The starting design was a 91-residue minibinder directed against a DUF2487 family protein from Bacillaceae. All structures and binding effects described here were predicted by computation, and none was measured experimentally.

Target sequence: MKWTAYDVSMYEKEKQYIDTAVLPLLPLTFSERAKLAAADGEFMQLVTNEIERQLKGRLFLFPSFPYFASETLDVCVERLNCWTTELKEAGMRHVFYVTTDQKWKEKESMLTGVLFFLPSIPFEHMDDSYKQQIVYEQTTKLLNAFISHWV

Starting binder sequence: GAEELRRRVRAGGPLPEISAGAAEVAQSDDPDELRRLADVAKEIFERAKGHPMELYYAKNIFLQIMVTVKPKNRAILKDVIDELIEEIRKQ

This is the structural model for those sequences.
Amino acid sequence: MKWTAYDVSMYEKEKQYIDTAVLPLLPLTFSERAKLAAADGEFMQLVTNEIERQLKGRLFLFPSFPYFASETLDVCVERLNCWTTELKEAGMRHVFYVTTDQKWKEKESMLTGVLFFLPSIPFEHMDDSYKQQIVYEQTTKLLNAFISHWV
Amino acid sequence: GAEELRRRVRAGGPLPEISAGAAEVAQSDDPDELRRLADVAKEIFERAKGHPMELYYAKNIFLQIMVTVKPKNRAILKDVIDELIEEIRKQ
Repeated sequence: MKWTAYDVSMYEKEKQYIDTAVLPLLPLTFSERAKLAAADGEFMQLVTNEIERQLKGRLFLFPSFPYFASETLDVCVERLNCWTTELKEAGMRHVFYVTTDQKWKEKESMLTGVLFFLPSIPFEHMDDSYKQQIVYEQTTKLLNAFISHWV
Repeated sequence: GAEELRRRVRAGGPLPEISAGAAEVAQSDDPDELRRLADVAKEIFERAKGHPMELYYAKNIFLQIMVTVKPKNRAILKDVIDELIEEIRKQ
């Protein structure tokens, strides 16, 4: 499921099945790293969209959680935990974060959801067949990691 | 074990509860328990047919079985479980 009016109306009927929320953590900056941050966001979207397609019937893919590089990490953690509280109170047993930003590892123990990493790579500079291979490999790895948390 | 799980499936028990039990049985080293789990998976599929959300959830149960089963025991389940996953993907 995704955040659309159609899927939300179905969610009310299917709450017993949909117990896993996924939040992509979207880095934003207008520094010299802006292109890499945007490419990371595009890569995360390709991977998380495919995971939602494969885990349809249990997983809810939410809009990305945006944060600026200028925000302090403690403020980001507090905001993300507030979002996680909302999702858990709505009935999500599992809240999974997906990020390319290794800075989140410094505060992983302070997060109330589960943190998963994708590589930060120059995805936009790759040819299409190599892009598809990396998306497939990272999707498979992350999908198996998510399923391993379902106990 | 697998027989208790089968009874819950036949009684119309909630698939989320069945999912937890299936993952637990998948960790067994008993090949007969794993063969019974494969039969339970077939029953889950038959129950879920004609119900799109239950079919999607059943696929998630089957994916979880194949992630959870020990590598040495995977061959016991693979042919049955992979076929069931493919049948749902064709829906």

The binder met the target mainly through its fourth helix. At one end, Met53 lay against target Met1, Glu14, Ile18 and Gly57. Binder Glu54 hydrogen-bonded to target Tyr17, which also touched Pro16 from the binder's second helix. In the middle, binder Tyr56, Tyr57, Lys59 and Asn60 engaged the target stretch from Gln54 to Arg58. Farther along, binder Gln64 and Val67 rested on target Ile147.

## Trial 1: positions 57 and 64

Mutating tyrosine 57 to threonine and glutamine 64 to methionine was predicted to be harmful. Tyr57 had lain against target Tyr17 and Arg58, and Gln64 against target Ile147. The variant could not be placed reliably, and the two mutations' effects could not be separated.

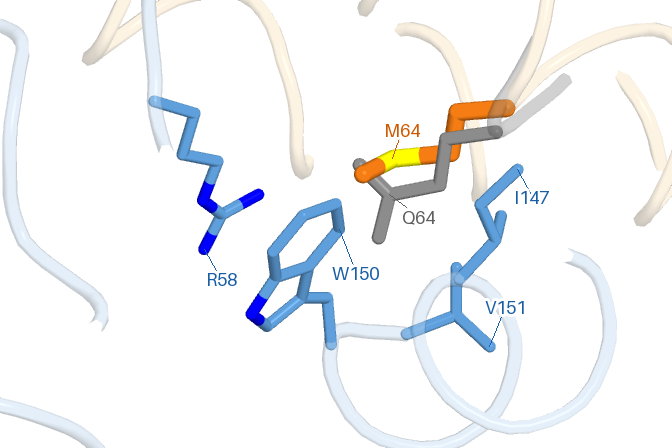
Glutamine 64 to methionine near target Arg58, Ile147, Trp150 and Val151, with the old side chain gray, the new one orange and target residues blue. Here and below, any dashes link polar atoms that lie close in one sampled model; some don't hold up in repeat predictions, and the text doesn't count them.

## Trial 2: position 59

With lysine 59 changed to leucine, the design was predicted to bind worse. Lys59 had donated a hydrogen bond to the backbone of target Gln54, which a leucine side chain cannot do. That loss may have contributed, although the variant's placement was too uncertain to tell.

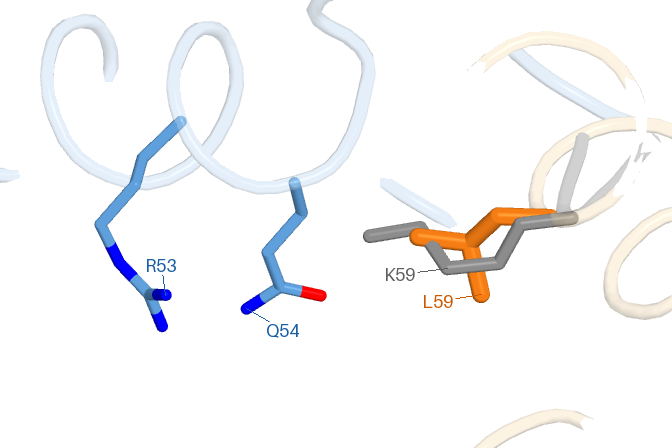
Lysine 59 to leucine beside target Arg53 and Gln54.

## Trial 3: positions 53 and 59

Methionine 53 to arginine, together with lysine 59 to asparagine, was computed to be strongly unfavorable. No dependable binding mode emerged. Arginine put a charge where methionine had fitted among target Met1, Glu14, Ile18 and Gly57, while asparagine may have been too short to reach the target Gln54 backbone.

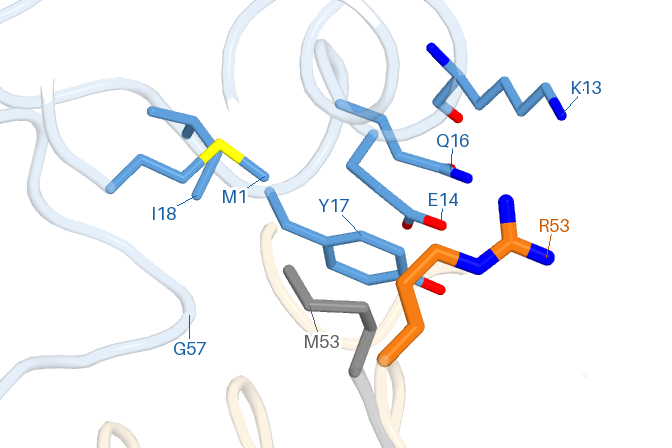
Methionine 53 to arginine, overlaid on the earlier pose, near target Met1, Glu14, Tyr17, Ile18 and Gly57.

## Trial 4: positions 16 and 56

The variant combining proline 16 to valine and tyrosine 56 to isoleucine was expected to be a much weaker binder. Pro16 had touched target Tyr17, and Tyr56 had lain along target Lys56. Both rings gave way to branched side chains that may have fitted less well, but the resulting complex was poorly defined.

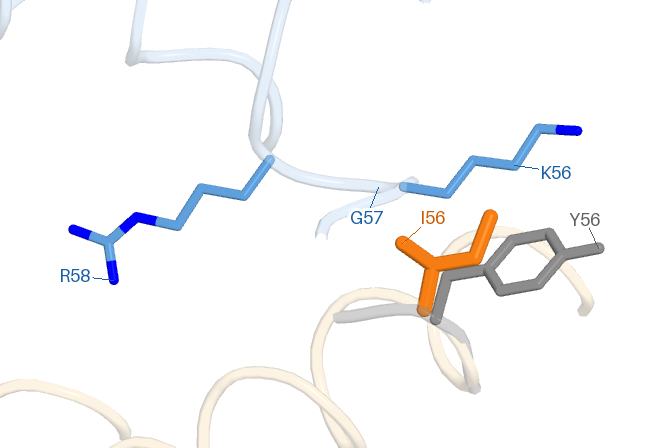
Tyrosine 56 to isoleucine, overlaid on the earlier pose, near target Lys56, Gly57 and Arg58.

## Trial 5: positions 15 and 63

Changing leucine 15 to methionine and leucine 63 to lysine was computed to be unfavorable. Leu15 had only grazed target Tyr17, as Leu63 had target Gln54, Leu55 and Ile147. The variant's position was uncertain, and such light contacts explained little, though a charge beside nonpolar residues may have been costly.

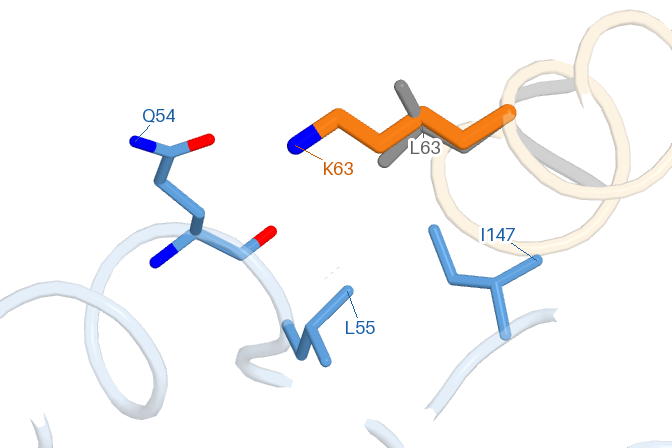
Leucine 63 to lysine near target Gln54, Leu55 and Ile147.

## Trial 6: position 56

Tyrosine 56 to tryptophan was predicted to be helpful, and this variant replaced the starting design as the incumbent. The indole kept the contact with target Lys56 and extended to Gly57, suggesting that a broader ring covered this loop better. Elsewhere, binder Glu54 settled against target Tyr17, and binder Gln64 reached target Val151.

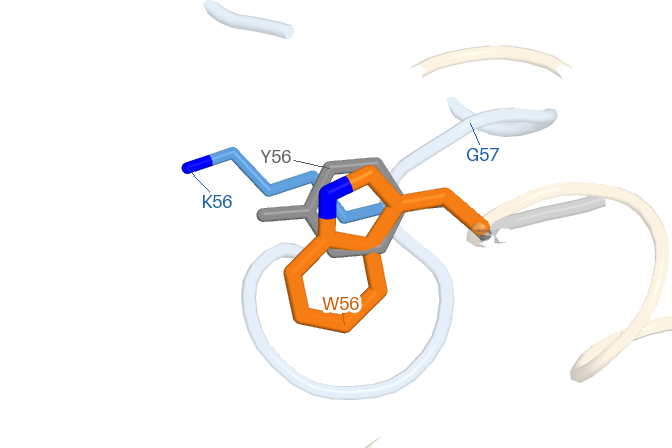
Tyrosine 56 to tryptophan beside target Lys56 and Gly57.

## Trial 7: positions 60 and 66

Asparagine 60 to threonine, with methionine 66 to leucine, gave a design predicted to bind better, and both were carried forward. Asn60 had hydrogen-bonded to the backbone of target Leu55 and Lys56. Threonine gave up those bonds, kept the contacts with target Leu55 and Trp150, and added Arg58. Position 66 had no persistent target contact before or after.

Binder Gln64 gained a hydrogen bond to target Arg58 but left Val151. The binder also lost the Glu54 packing against target Tyr17 and the Lys59 bond to target Gln54. The compact, partly nonpolar threonine may have suited its site, but neither mutation was tested alone.

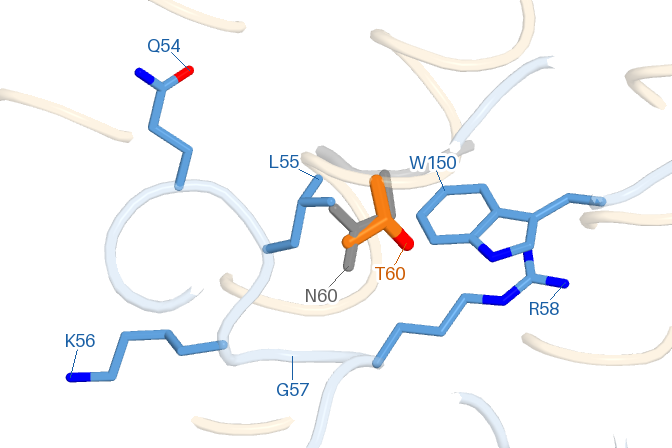
Asparagine 60 to threonine among target residues including Leu55, Lys56, Arg58 and Trp150.

## Trial 8: positions 58 and 72

Alanine 58 to serine and lysine 72 to glutamate were jointly computed to be favorable and joined the incumbent. Neither position touched the target consistently in either form, so the contacts did not explain the gain.

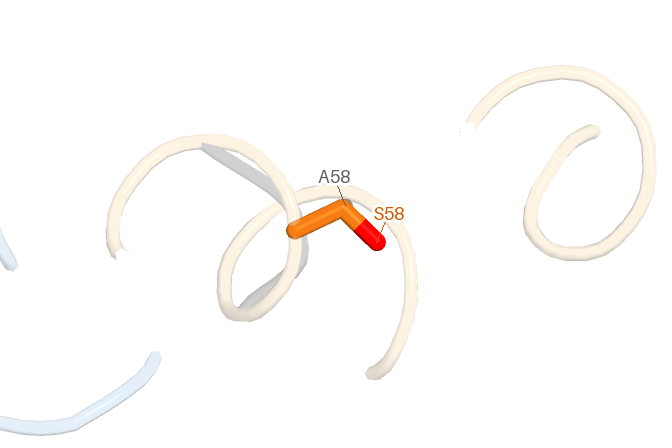
Alanine 58 to serine, with no target residue close enough to be drawn.

## Trial 9: position 53

Methionine 53 to asparagine was expected to give a weaker binder than the incumbent. Methionine had spanned target Met1, Glu14, Tyr17, Ile18 and Gly57, whereas asparagine reached only Glu14. The short polar side chain apparently left this largely nonpolar site unfilled.

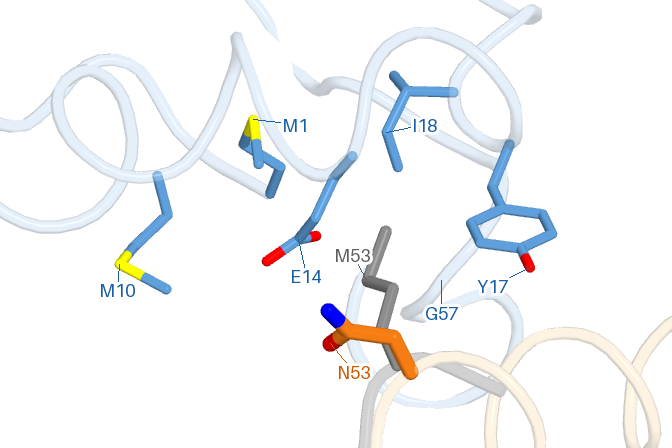
Methionine 53 to asparagine near target Met1, Glu14, Tyr17, Ile18 and Gly57.

## Trial 10: position 57

Replacing tyrosine 57 with valine was predicted to be very harmful. The tyrosine had bridged target Tyr17 and Arg58, and without it no reliable arrangement was found. Valine, like the threonine in trial 1, probably lacked the reach and flat surface to engage both.

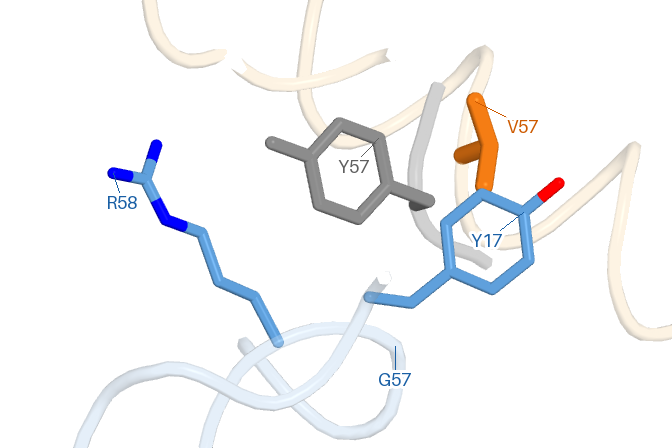
Tyrosine 57 to valine, overlaid on the earlier pose, near target Tyr17, Gly57 and Arg58.

## Trial 11: position 64

After mutation of glutamine 64 to phenylalanine, the design was expected to be a stronger binder and became the incumbent. Glutamine had by then rested on target Ile147 and Trp150. Phenylalanine retained both and added Val151, so this hydrophobic patch seemed to prefer a nonpolar ring to an amide.

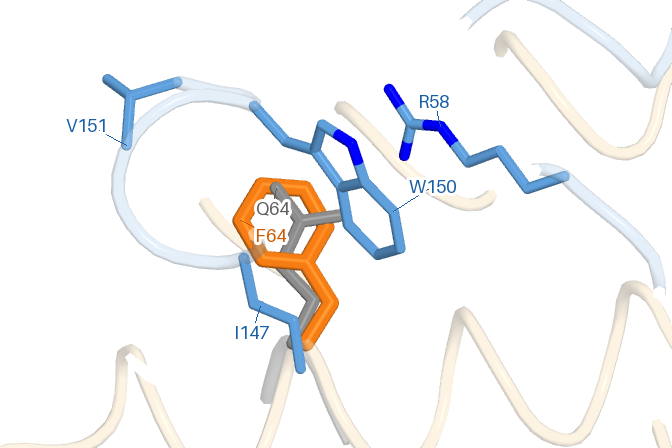
Glutamine 64 to phenylalanine near target Arg58, Ile147, Trp150 and Val151.

## Trial 12: positions 18 and 56

Isoleucine 18 to leucine, paired with tryptophan 56 to lysine, was predicted to bind worse. Binder position 18 made no lasting target contact in either form. Trp56 had covered target Met10 and Lys56, but lysine kept only the latter, a residue of like charge. Binder Met53 also lost target Met1. Removing the indole was the likelier cause, though it was not isolated.

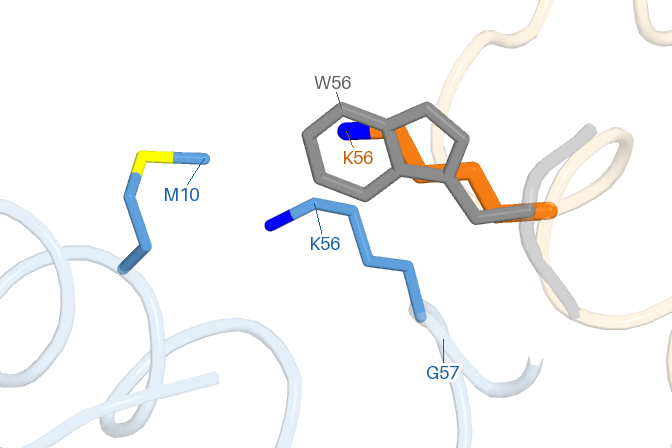
Tryptophan 56 to lysine near target Met10, Lys56 and Gly57.

## Trial 13: position 53

Methionine 53 to glutamate was computed to be highly unfavorable. The variant had no well-defined position on the target. A carboxylate would have faced both nonpolar neighbors and the like charge of target Glu14. Together with the arginine and asparagine variants, this suggested a site poorly suited to polar side chains.

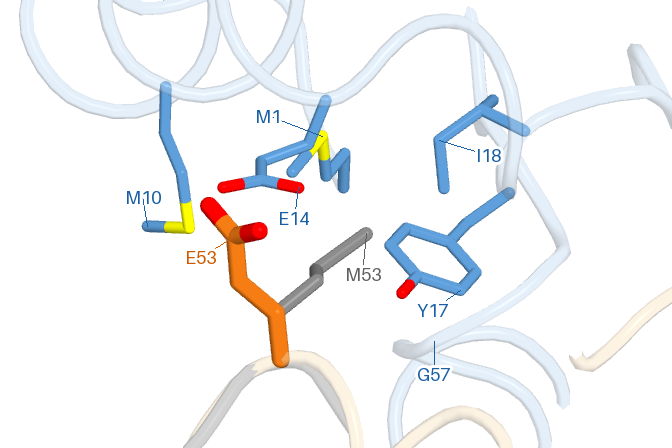
Methionine 53 to glutamate, overlaid on the earlier pose, near target Met1, Glu14, Tyr17 and Ile18.

## Trial 14: positions 59 and 64

Lysine 59 to arginine and phenylalanine 64 to leucine were together predicted to be harmless but no improvement, so the incumbent stayed. Lys59 had regained its bond to the target Gln54 backbone; arginine kept it and also bonded to the backbone of target Arg53. Leucine held target Ile147 but lost Trp150 and Val151. Binder Leu63 and Thr68 picked up target Ile147 and Val151, respectively, while binder Val67 lost target Asn144. Gains and losses may have cancelled.

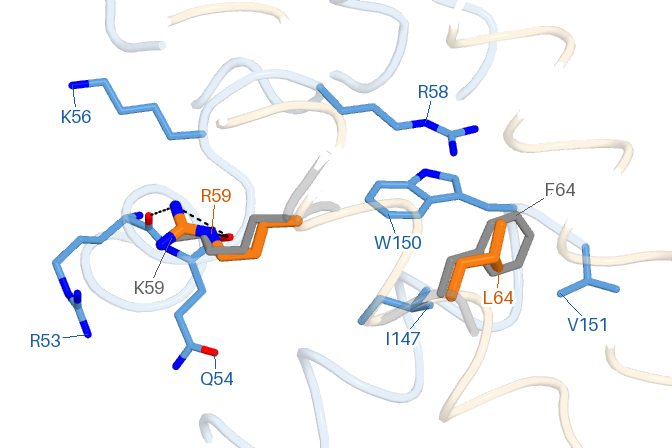
Lysine 59 to arginine and phenylalanine 64 to leucine near target Arg53, Gln54, Ile147, Trp150 and Val151.

## Trial 15: position 57

With tyrosine 57 mutated to histidine, the design was predicted to bind far worse. Histidine still touched target Tyr17 and Arg58, added Gly57, and hydrogen-bonded to the Tyr17 and Gly57 backbone. Binder Glu54 also gained packing against target Tyr17. However, binder Pro16, Met53 and Trp56 lost target Tyr17, Ile18 and Met10, respectively. The smaller ring may have shifted the binder at the expense of the surrounding fit.

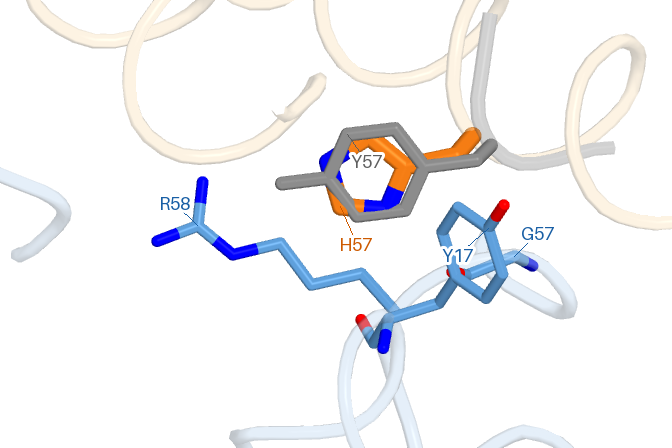
Tyrosine 57 to histidine beside target Tyr17, Gly57 and Arg58.

## Final design and target preferences

The best design was that of trial 11, which carried Trp56, Ser58, Thr60, Phe64, Leu66 and Glu72. It was predicted to bind far better than the start, with a confidently modelled interface, although binder Arg89 lay near the like-charged target Arg53.

Final binder sequence: GAEELRRRVRAGGPLPEISAGAAEVAQSDDPDELRRLADVAKEIFERAKGHPMELWYSKTIFLFILVTVKPENRAILKDVIDELIEEIRKQ

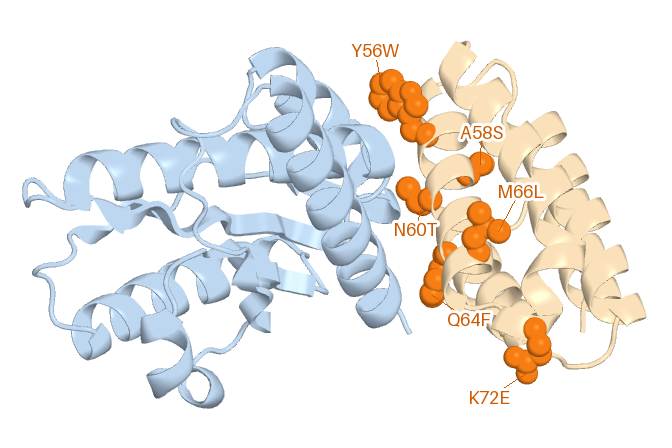
The final complex, with the target pale blue, the binder pale orange and the side chains that differ from the start as orange spheres.

The predictions favored large nonpolar or aromatic side chains along the binder's fourth helix. These were methionine at 53 for the site around target Met1 and Ile18, tryptophan at 56 over target Met10 and Lys56, tyrosine at 57 against target Tyr17 and Arg58, and phenylalanine at 64 on target Ile147, Trp150 and Val151. A long hydrogen-bond donor appeared to suit position 59, facing the target Gln54 backbone. Threonine at 60 and the changes at 58, 66 and 72 were supported only in pairs.

The predictions disfavored polar or charged residues at 53, smaller residues at 57 and leucine at 59, as did paired trials for the loss of the ring at 56. They also argued against gaining backbone hydrogen bonds at the cost of the surrounding packing.